The target is large ribosomal subunit protein bL21 from Deinococcus geothermalis.

Target sequence: MFAIIQSGGKQYRVQEGDVVRVETLKGEAGDKLELKPILVGGNDTLLGDEAARFTVNAEIVEHGLGKKIYIRKYKSGIQYRRRNGHRQPYTAIRITSIA

Starting minibinder: DHERPKISLEEFIEAIKILANIINDPDTEVPPSTLLEIIRDLIRRAERQFSPEEREYLLRLLRKLEEKAERKLREQ

Structure prediction before any mutation:
Amino acid sequence: MFAIIQSGGKQYRVQEGDVVRVETLKGEAGDKLELKPILVGGNDTLLGDEAARFTVNAEIVEHGLGKKIYIRKYKSGIQYRRRNGHRQPYTAIRITSIA
Amino acid sequence: DHERPKISLEEFIEAIKILANIINDPDTEVPPSTLLEIIRDLIRRAERQFSPEEREYLLRLLRKLEEKAERKLREQ
Repeated sequence: MFAIIQSGGKQYRVQEGDVVRVETLKGEAGDKLELKPILVGGNDTLLGDEAARFTVNAEIVEHGLGKKIYIRKYKSGIQYRRRNGHRQPYTAIRITSIA
Repeated sequence: DHERPKISLEEFIEAIKILANIINDPDTEVPPSTLLEIIRDLIRRAERQFSPEEREYLLRLLRKLEEKAERKLREQ
């Protein structure tokens, strides 16, 4: 069984026991979260009112910095790079149940 | 099949819209393989639950999404 959740404008596929890096959320490590699934999949796909009966329970594991990315800017055929090392902030959450 | 939930046509169309939005979102973290699994489940349900005219319409939409998800999987 899996669920698709929306958090911070992105969608994620999650299962019980997953640790997922999402867009930053308020809270501290150990804080519990209740997320609403967009859909629930596995044996059957559950949508609308049936999916709305489920809750994705999670716990904040940590906040951190993710992958380094390059940021490029273009101006009239001129291309330059910022220093590599810009990292995207994230919140890691552990999925404790989908029920 | 009496215990299997039936999805209304309106909920089914809404599901297709949700999948299309996810597939078209460049920022989604949902894998294309997951999208394919869901699309194929909805194809099976459309074949079983709707009138022939409704089924034909829904399958045209779902097969387009299936093709797009398959393409994204190849690009992975």

All structures and effects described here are computed, and none has been checked by experiment.

Problem: Binder I38, in helix 2, packs against target F2 and L39. How does I38R compare with the incumbent, the best design so far, here the starting one?

Solution: It is computed to be strongly unfavorable, and the incumbent stays. The mutant has no reliable predicted pose, probably because a long, charged side chain suits this hydrophobic patch poorly.

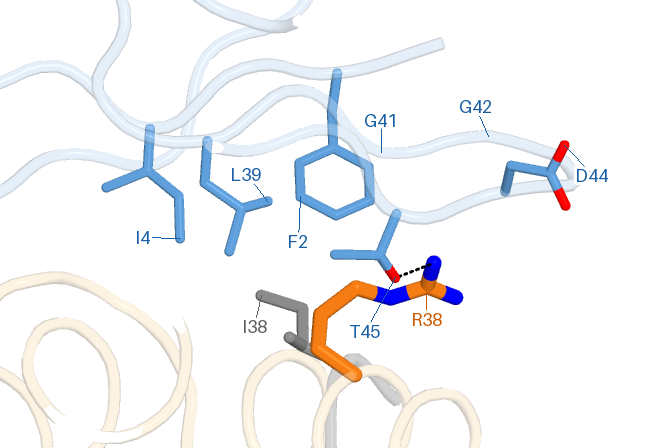
I38R, with the old side chain in gray, the new one in orange and target residues, including F2, I4 and L39, in blue. The close-ups each come from a single predicted structure, whose polar contacts are dashed; only those that persist from model to model count as bonds in the text.

Problem: Binder H2, in the N-terminal loop, has no consistent contact with the target. What does H2Y do?

Solution: The calculation is indifferent, so the edit is dropped. Tyrosine finds no lasting partner either.

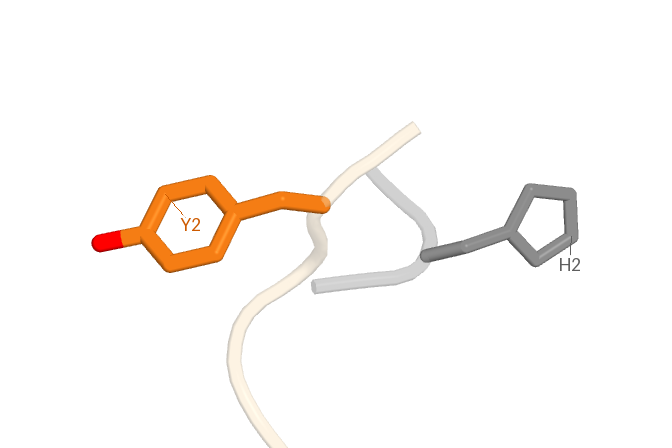
H2Y, with the old binder superimposed on the new pose and no target residue near enough to draw.

Problem: Binder L19, in helix 1, only grazes target L39. What follows from shortening it with L19V?

Solution: The edit is predicted to stabilize the complex, and this mutant becomes the incumbent. Valine still grazes target L39, while binder I18 loses its packing on target I38. These contacts do not explain the gain.

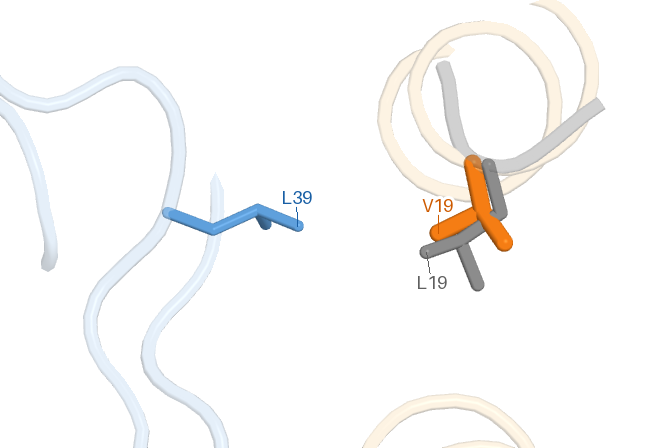
L19V beside target L39.

Problem: Binder A46, in helix 2, makes no regular target contact. What is the effect of A46S?

Solution: It is expected to make little difference and is not kept. The added hydroxyl picks up no stable interaction with the target.

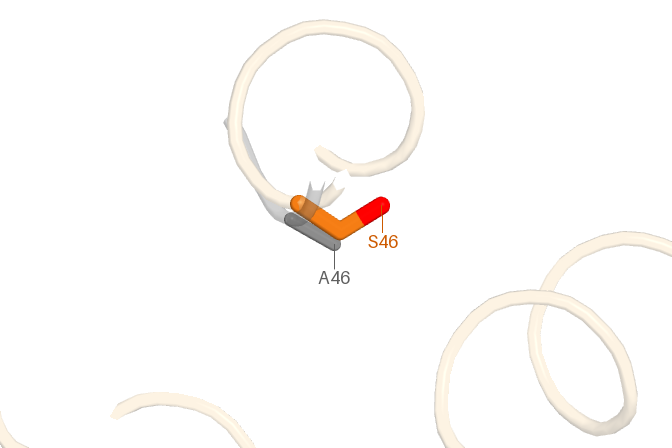
A46S, with no target residue close enough to show.

Problem: Binder D1 has no lasting target contact, while A15 in helix 1 packs on target L47. How does a mutant with D1S and A15G fare?

Solution: The pair is predicted to boost binding greatly, and both edits enter the incumbent. S1 remains free, G15 only brushes target L47, and binder I22 loses a contact with target I4. Removing a methyl group might let the helix settle differently against the target, but the contacts offer no clear cause, and neither edit can be credited alone.

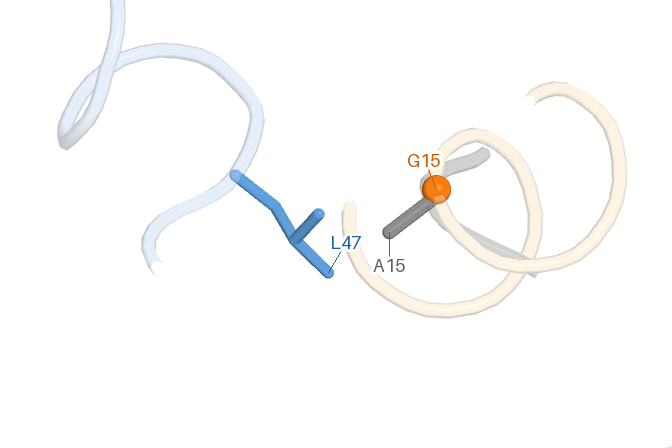
A15G next to target L47.

Problem: In the incumbent, binder I18 in helix 1 rests on target I38, and binder I38 packs on target F2, I4 and L39. What happens with I18A and I38Q together?

Solution: The calculation strongly disfavors this mutant, and it is discarded. A18 hardly reaches target I38. Q38 keeps target F2 and L39 and adds packing and a hydrogen bond with T45, but loses I4. The new polar contact apparently cannot repay the lost hydrophobic packing, though either edit could be responsible.

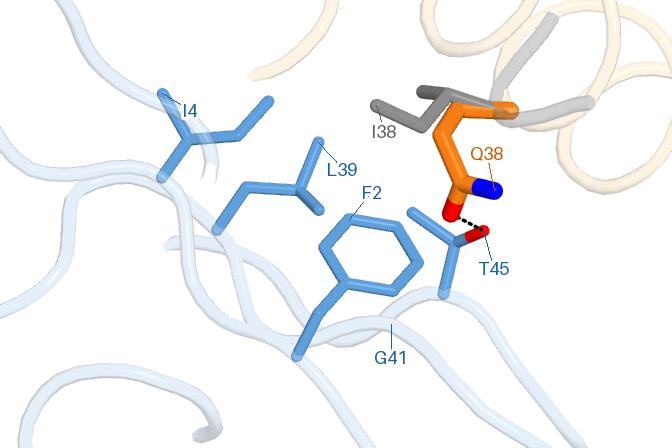
I38Q among target F2, I4, L39 and T45.

Problem: Binder E11, in helix 1, hydrogen-bonds to the backbone of target D49, close to that residue's like charge. Binder E29, in the loop between the helices, pairs backbones with target Q11 and packs on Y12. What do E11Y and E29H do?

Solution: Together they are expected to hurt, so neither is kept. Y11 packs on and hydrogen-bonds to target D49, and H29 retains the old contacts while adding packing on target K10. Binder R4 now touches target D44, and binder D41 comes near that same acid. This repulsion, or the loss of a negative charge near target K10, may contribute, but the edits cannot be separated.

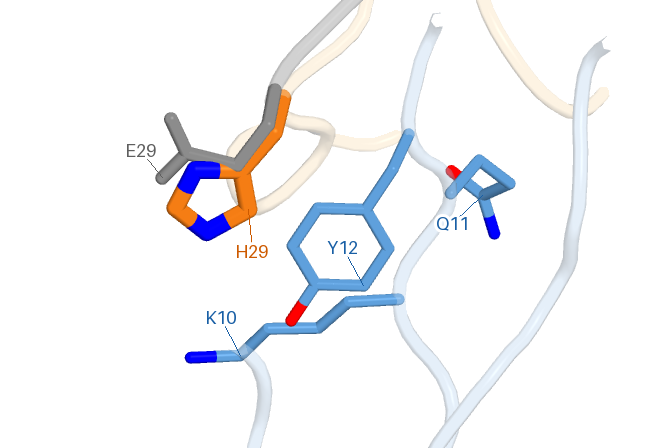
E29H alongside target K10, Q11 and Y12.

Problem: Binder R45, in helix 2, hydrogen-bonds to the backbone of target T45 and forms a salt bridge with E50. How does R45Y compare?

Solution: The predicted effect is neutral, and the incumbent stands. Tyrosine holds no consistent contact, and binder F12 and L42 lose target L47, while binder I22 regains target I4. The arginine's polar links seem dispensable, perhaps because water competes for them.

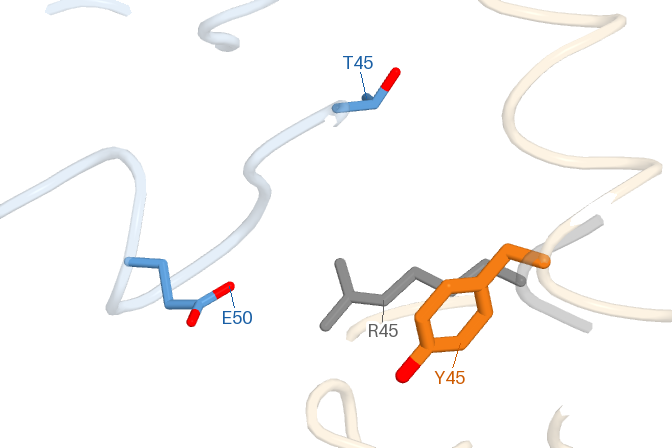
R45Y with target T45 and E50.

Problem: In the binder's N-terminal loop, E3 has no regular partner and I7 packs on target L47. What comes of E3R with I7F?

Solution: The mutant is predicted to destabilize the complex and is set aside. R3 stays unengaged, and F7 lies against target E50 instead of L47. Binder F12 also loses L47 and binder E11 loses its bond to target D49, although binder I22 gains target I4. The larger ring may disturb the packing around L47, but a role for E3R cannot be excluded.

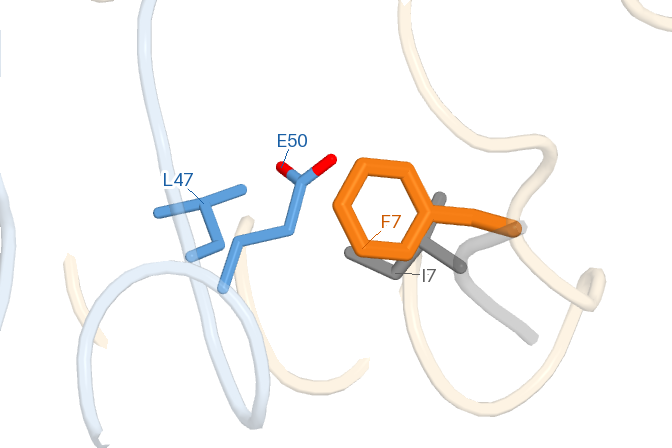
I7F near target L47 and E50.

Problem: Binder D41, in helix 2, hydrogen-bonds to target T45. What does D41T change?

Solution: The edit is computed to be favorable and joins the incumbent. Threonine preserves the hydrogen bond and packs on target D44, while binder P31 loses contact with target R13. A neutral hydroxyl probably suits this spot because it serves T45 without placing a negative charge beside D44.

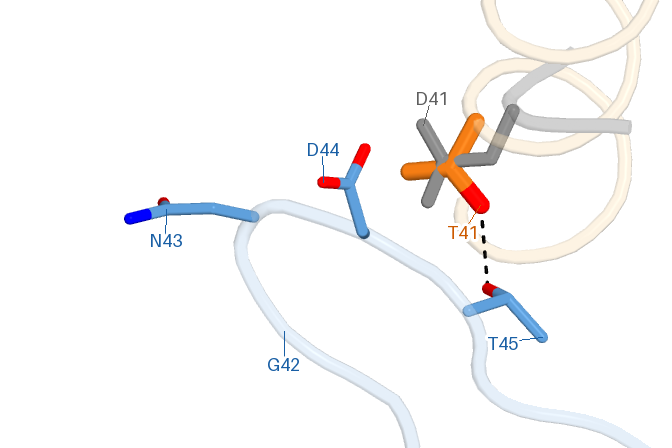
D41T against target G42, N43, D44 and T45.

Problem: Binder E11 now packs on target G48 as well as bonding to the D49 backbone, and binder I38 still sits on target F2, I4 and L39. How do E11I and I38K perform together?

Solution: They are predicted to diminish binding sharply and are not carried forward. No dependable pose emerges. A charge on the hydrophobic patch is the likely trouble, as with I38R, though this mutant alone cannot show it.

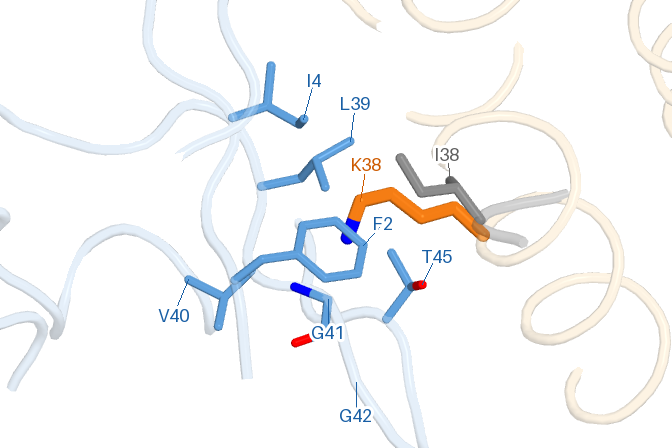
I38K, with the mutant overlaid on the earlier design's pose, near target F2, I4 and L39.

Problem: Binder I22, in helix 1, packs on target Q11. What is the result of I22G?

Solution: The calculation disfavors it, leaving the incumbent in place. Glycine scarcely touches Q11, binder T28 loses its hydrogen bond to that residue, and binder E37 leaves target F2. Binder I18 gains a backbone hydrogen bond to Q11 and binder P31 regains target R13, evidently without compensating. Side-chain bulk here probably supports the arrangement around Q11.

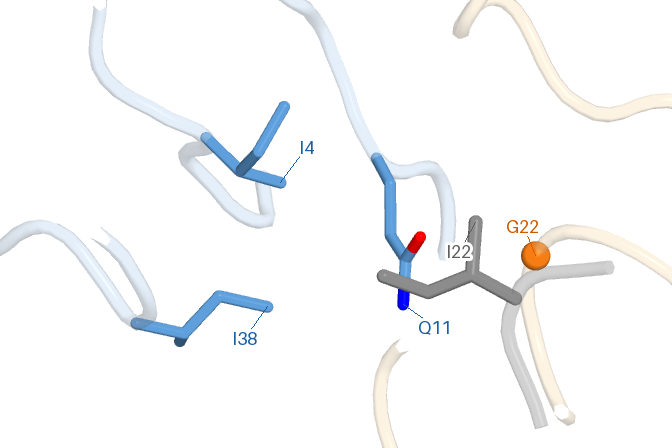
I22G with target I4, Q11 and I38.

Problem: Binder I38 lies on target F2, I4 and L39. How does the aromatic replacement I38F fare?

Solution: It is expected to hurt badly and is dropped. Phenylalanine keeps those partners and also reaches target G41 and T45, while binder I18 gains target L39. More contact need not mean a better fit: the site appears to select for isoleucine's size and shape as well as its hydrophobicity.

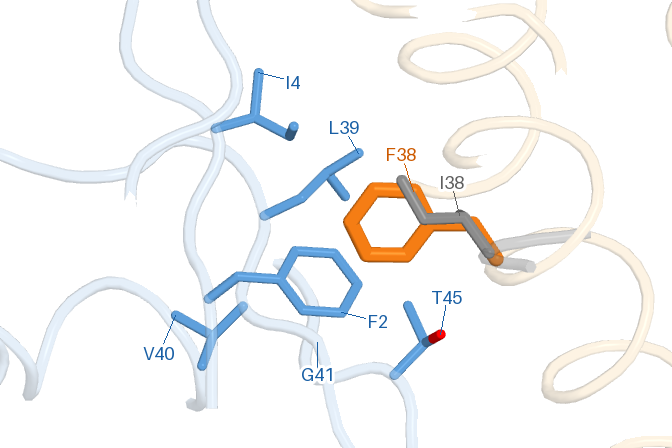
I38F amid target F2, I4, L39, G41 and T45.

Problem: Binder E37, in helix 2, packs on target F2. What does E37M do?

Solution: Predicted binding is essentially unchanged, so E37 stays. Methionine packs on F2 too, and binder P31 regains target R13. The charge at this position seems to matter little.

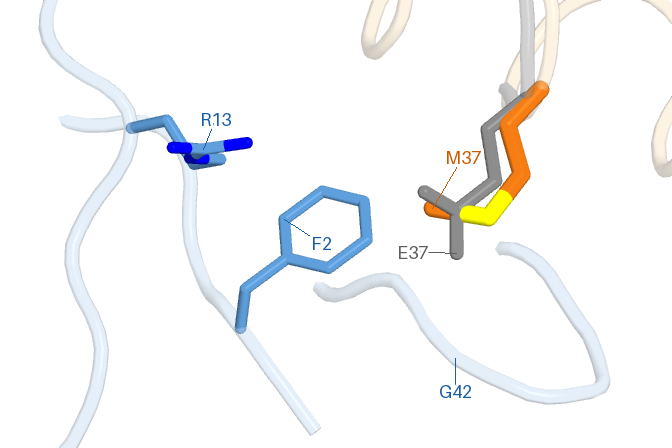
E37M near target F2, R13 and G42.

Problem: Binder E11 touches target G48 and bonds to the backbone of the similarly charged D49. What follows from reversing its charge with E11R?

Solution: The calculation shows no real preference, and the incumbent remains. Arginine merely skims D49 and forms no salt bridge. Relief of repulsion may be offset by the lost contacts.

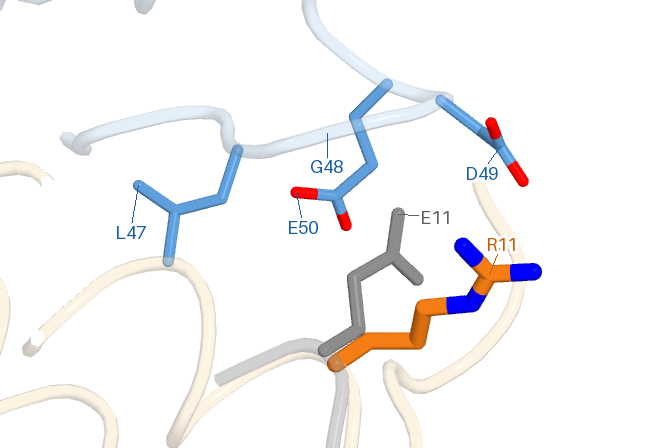
E11R beside target L47, G48, D49 and E50.

Problem: Binder T28, in the loop between the helices, hydrogen-bonds to target Q11, and binder R45 links to target T45 and E50. What happens with T28Q and R45N?

Solution: The combination is computed to be unfavorable and is discarded. Q28 only brushes target Q11, N45 only brushes target D44 and T45, and binder F12 loses target L47. Since R45Y was tolerated, suspicion falls on the lost T28 hydrogen bond, but asparagine need not behave like tyrosine.

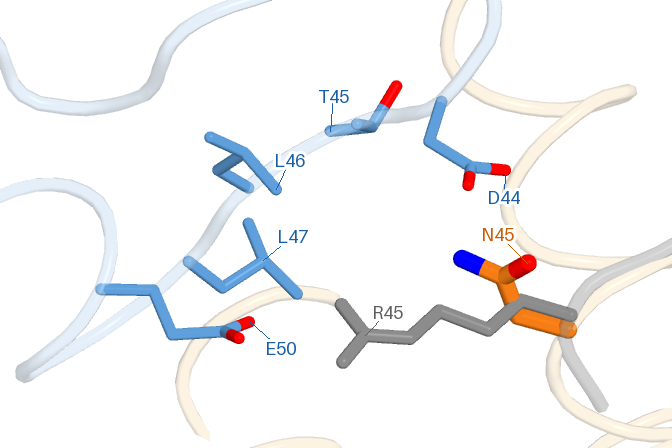
R45N with target D44, T45, L47 and E50.

Problem: Binder E11 contacts target G48 and D49. What does E11I do on its own?

Solution: It is expected neither to help nor to hurt, and is not adopted. Isoleucine trades the old contacts for packing on target L47. This tolerance points to I38K as the cause of the large loss when the two were combined.

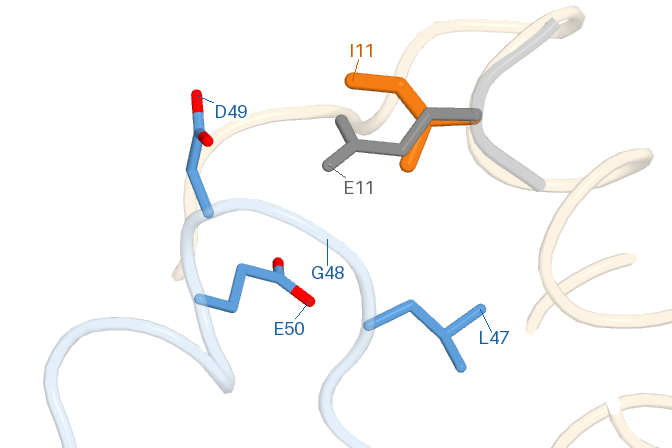
E11I next to target L47, G48, D49 and E50.

Problem: Binder F12, in helix 1, packs on target L47. How does F12K compare?

Solution: It is predicted to destabilize the complex severely, so F12 stays. Lysine finds no lasting partner, binder I7 loses target L47, and binder E11 loses target G48 and D49. Binder I22 gains target I4 and binder R45 forms a salt bridge with target D44, to no apparent avail. The ring probably organizes the hydrophobic cluster around L47.

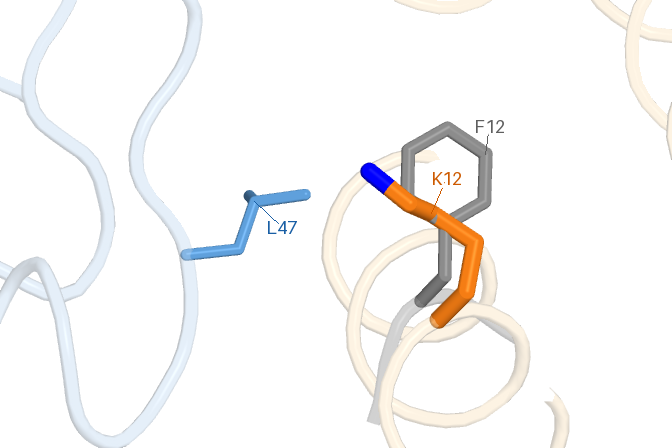
F12K with target L47.

Problem: Binder I22 packs on target Q11, and binder E37 on target F2. What is the effect of I22V with E37T?

Solution: The mutant is computed to be about level with the incumbent, which is retained. Valine still packs on Q11, as glycine could not, while T37 leaves F2 and just grazes target G42. Barring opposing effects, a smaller branched residue seems sufficient at 22, and the F2 contact from 37 looks optional.

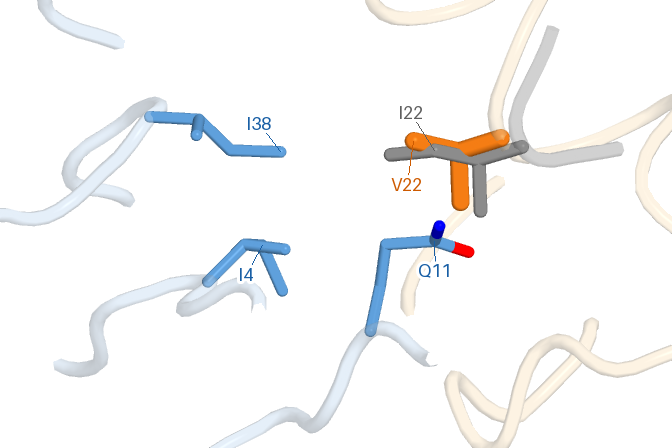
I22V near target I4, Q11 and I38.

The best design overall carries D1S, A15G, L19V and D41T. It is predicted to bind far better than the starting design, with a confidently modelled interface.

Final sequence: SHERPKISLEEFIEGIKIVANIINDPDTEVPPSTLLEIIRTLIRRAERQFSPEEREYLLRLLRKLEEKAERKLREQ

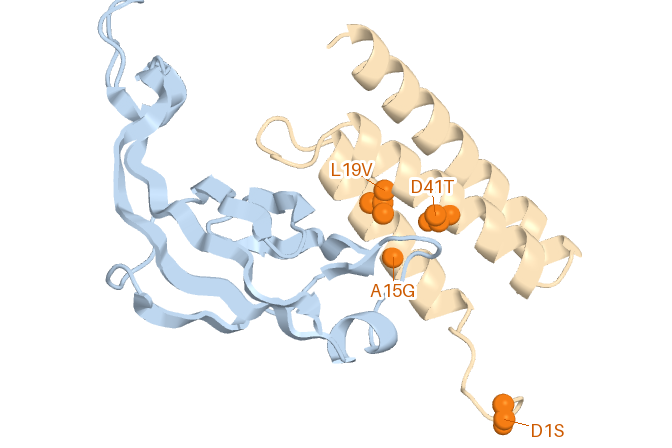
The final complex, with the target in pale blue, the binder in pale orange and side chains that differ from the start as orange spheres.

The predictions favor a binder that covers two hydrophobic sites. Target F2, I4 and L39 take isoleucine at binder position 38, where every mutant with a charged, polar or aromatic replacement is strongly disfavored. Target L47 takes phenylalanine at 12, supported by binder I7 and L42.

Along the target strand, binder E29 and V30 pair backbones with Q11, and binder T34 hydrogen-bonds to target R13. Here the calculation favors a branched hydrophobic residue at 22 and, less certainly, threonine at 28. Near target D44 and T45, it prefers neutral threonine to aspartate at 41. Valine is favored at 19, as is glycine at 15 together with serine at 1, though the contacts do not say why.

Binder positions 2, 11, 37, 45 and 46 tolerate the single edits tried without gaining from them. The changes to avoid, by these predictions, are charge at either hydrophobic site, an aromatic ring at 38 and removal of the side chain at 22.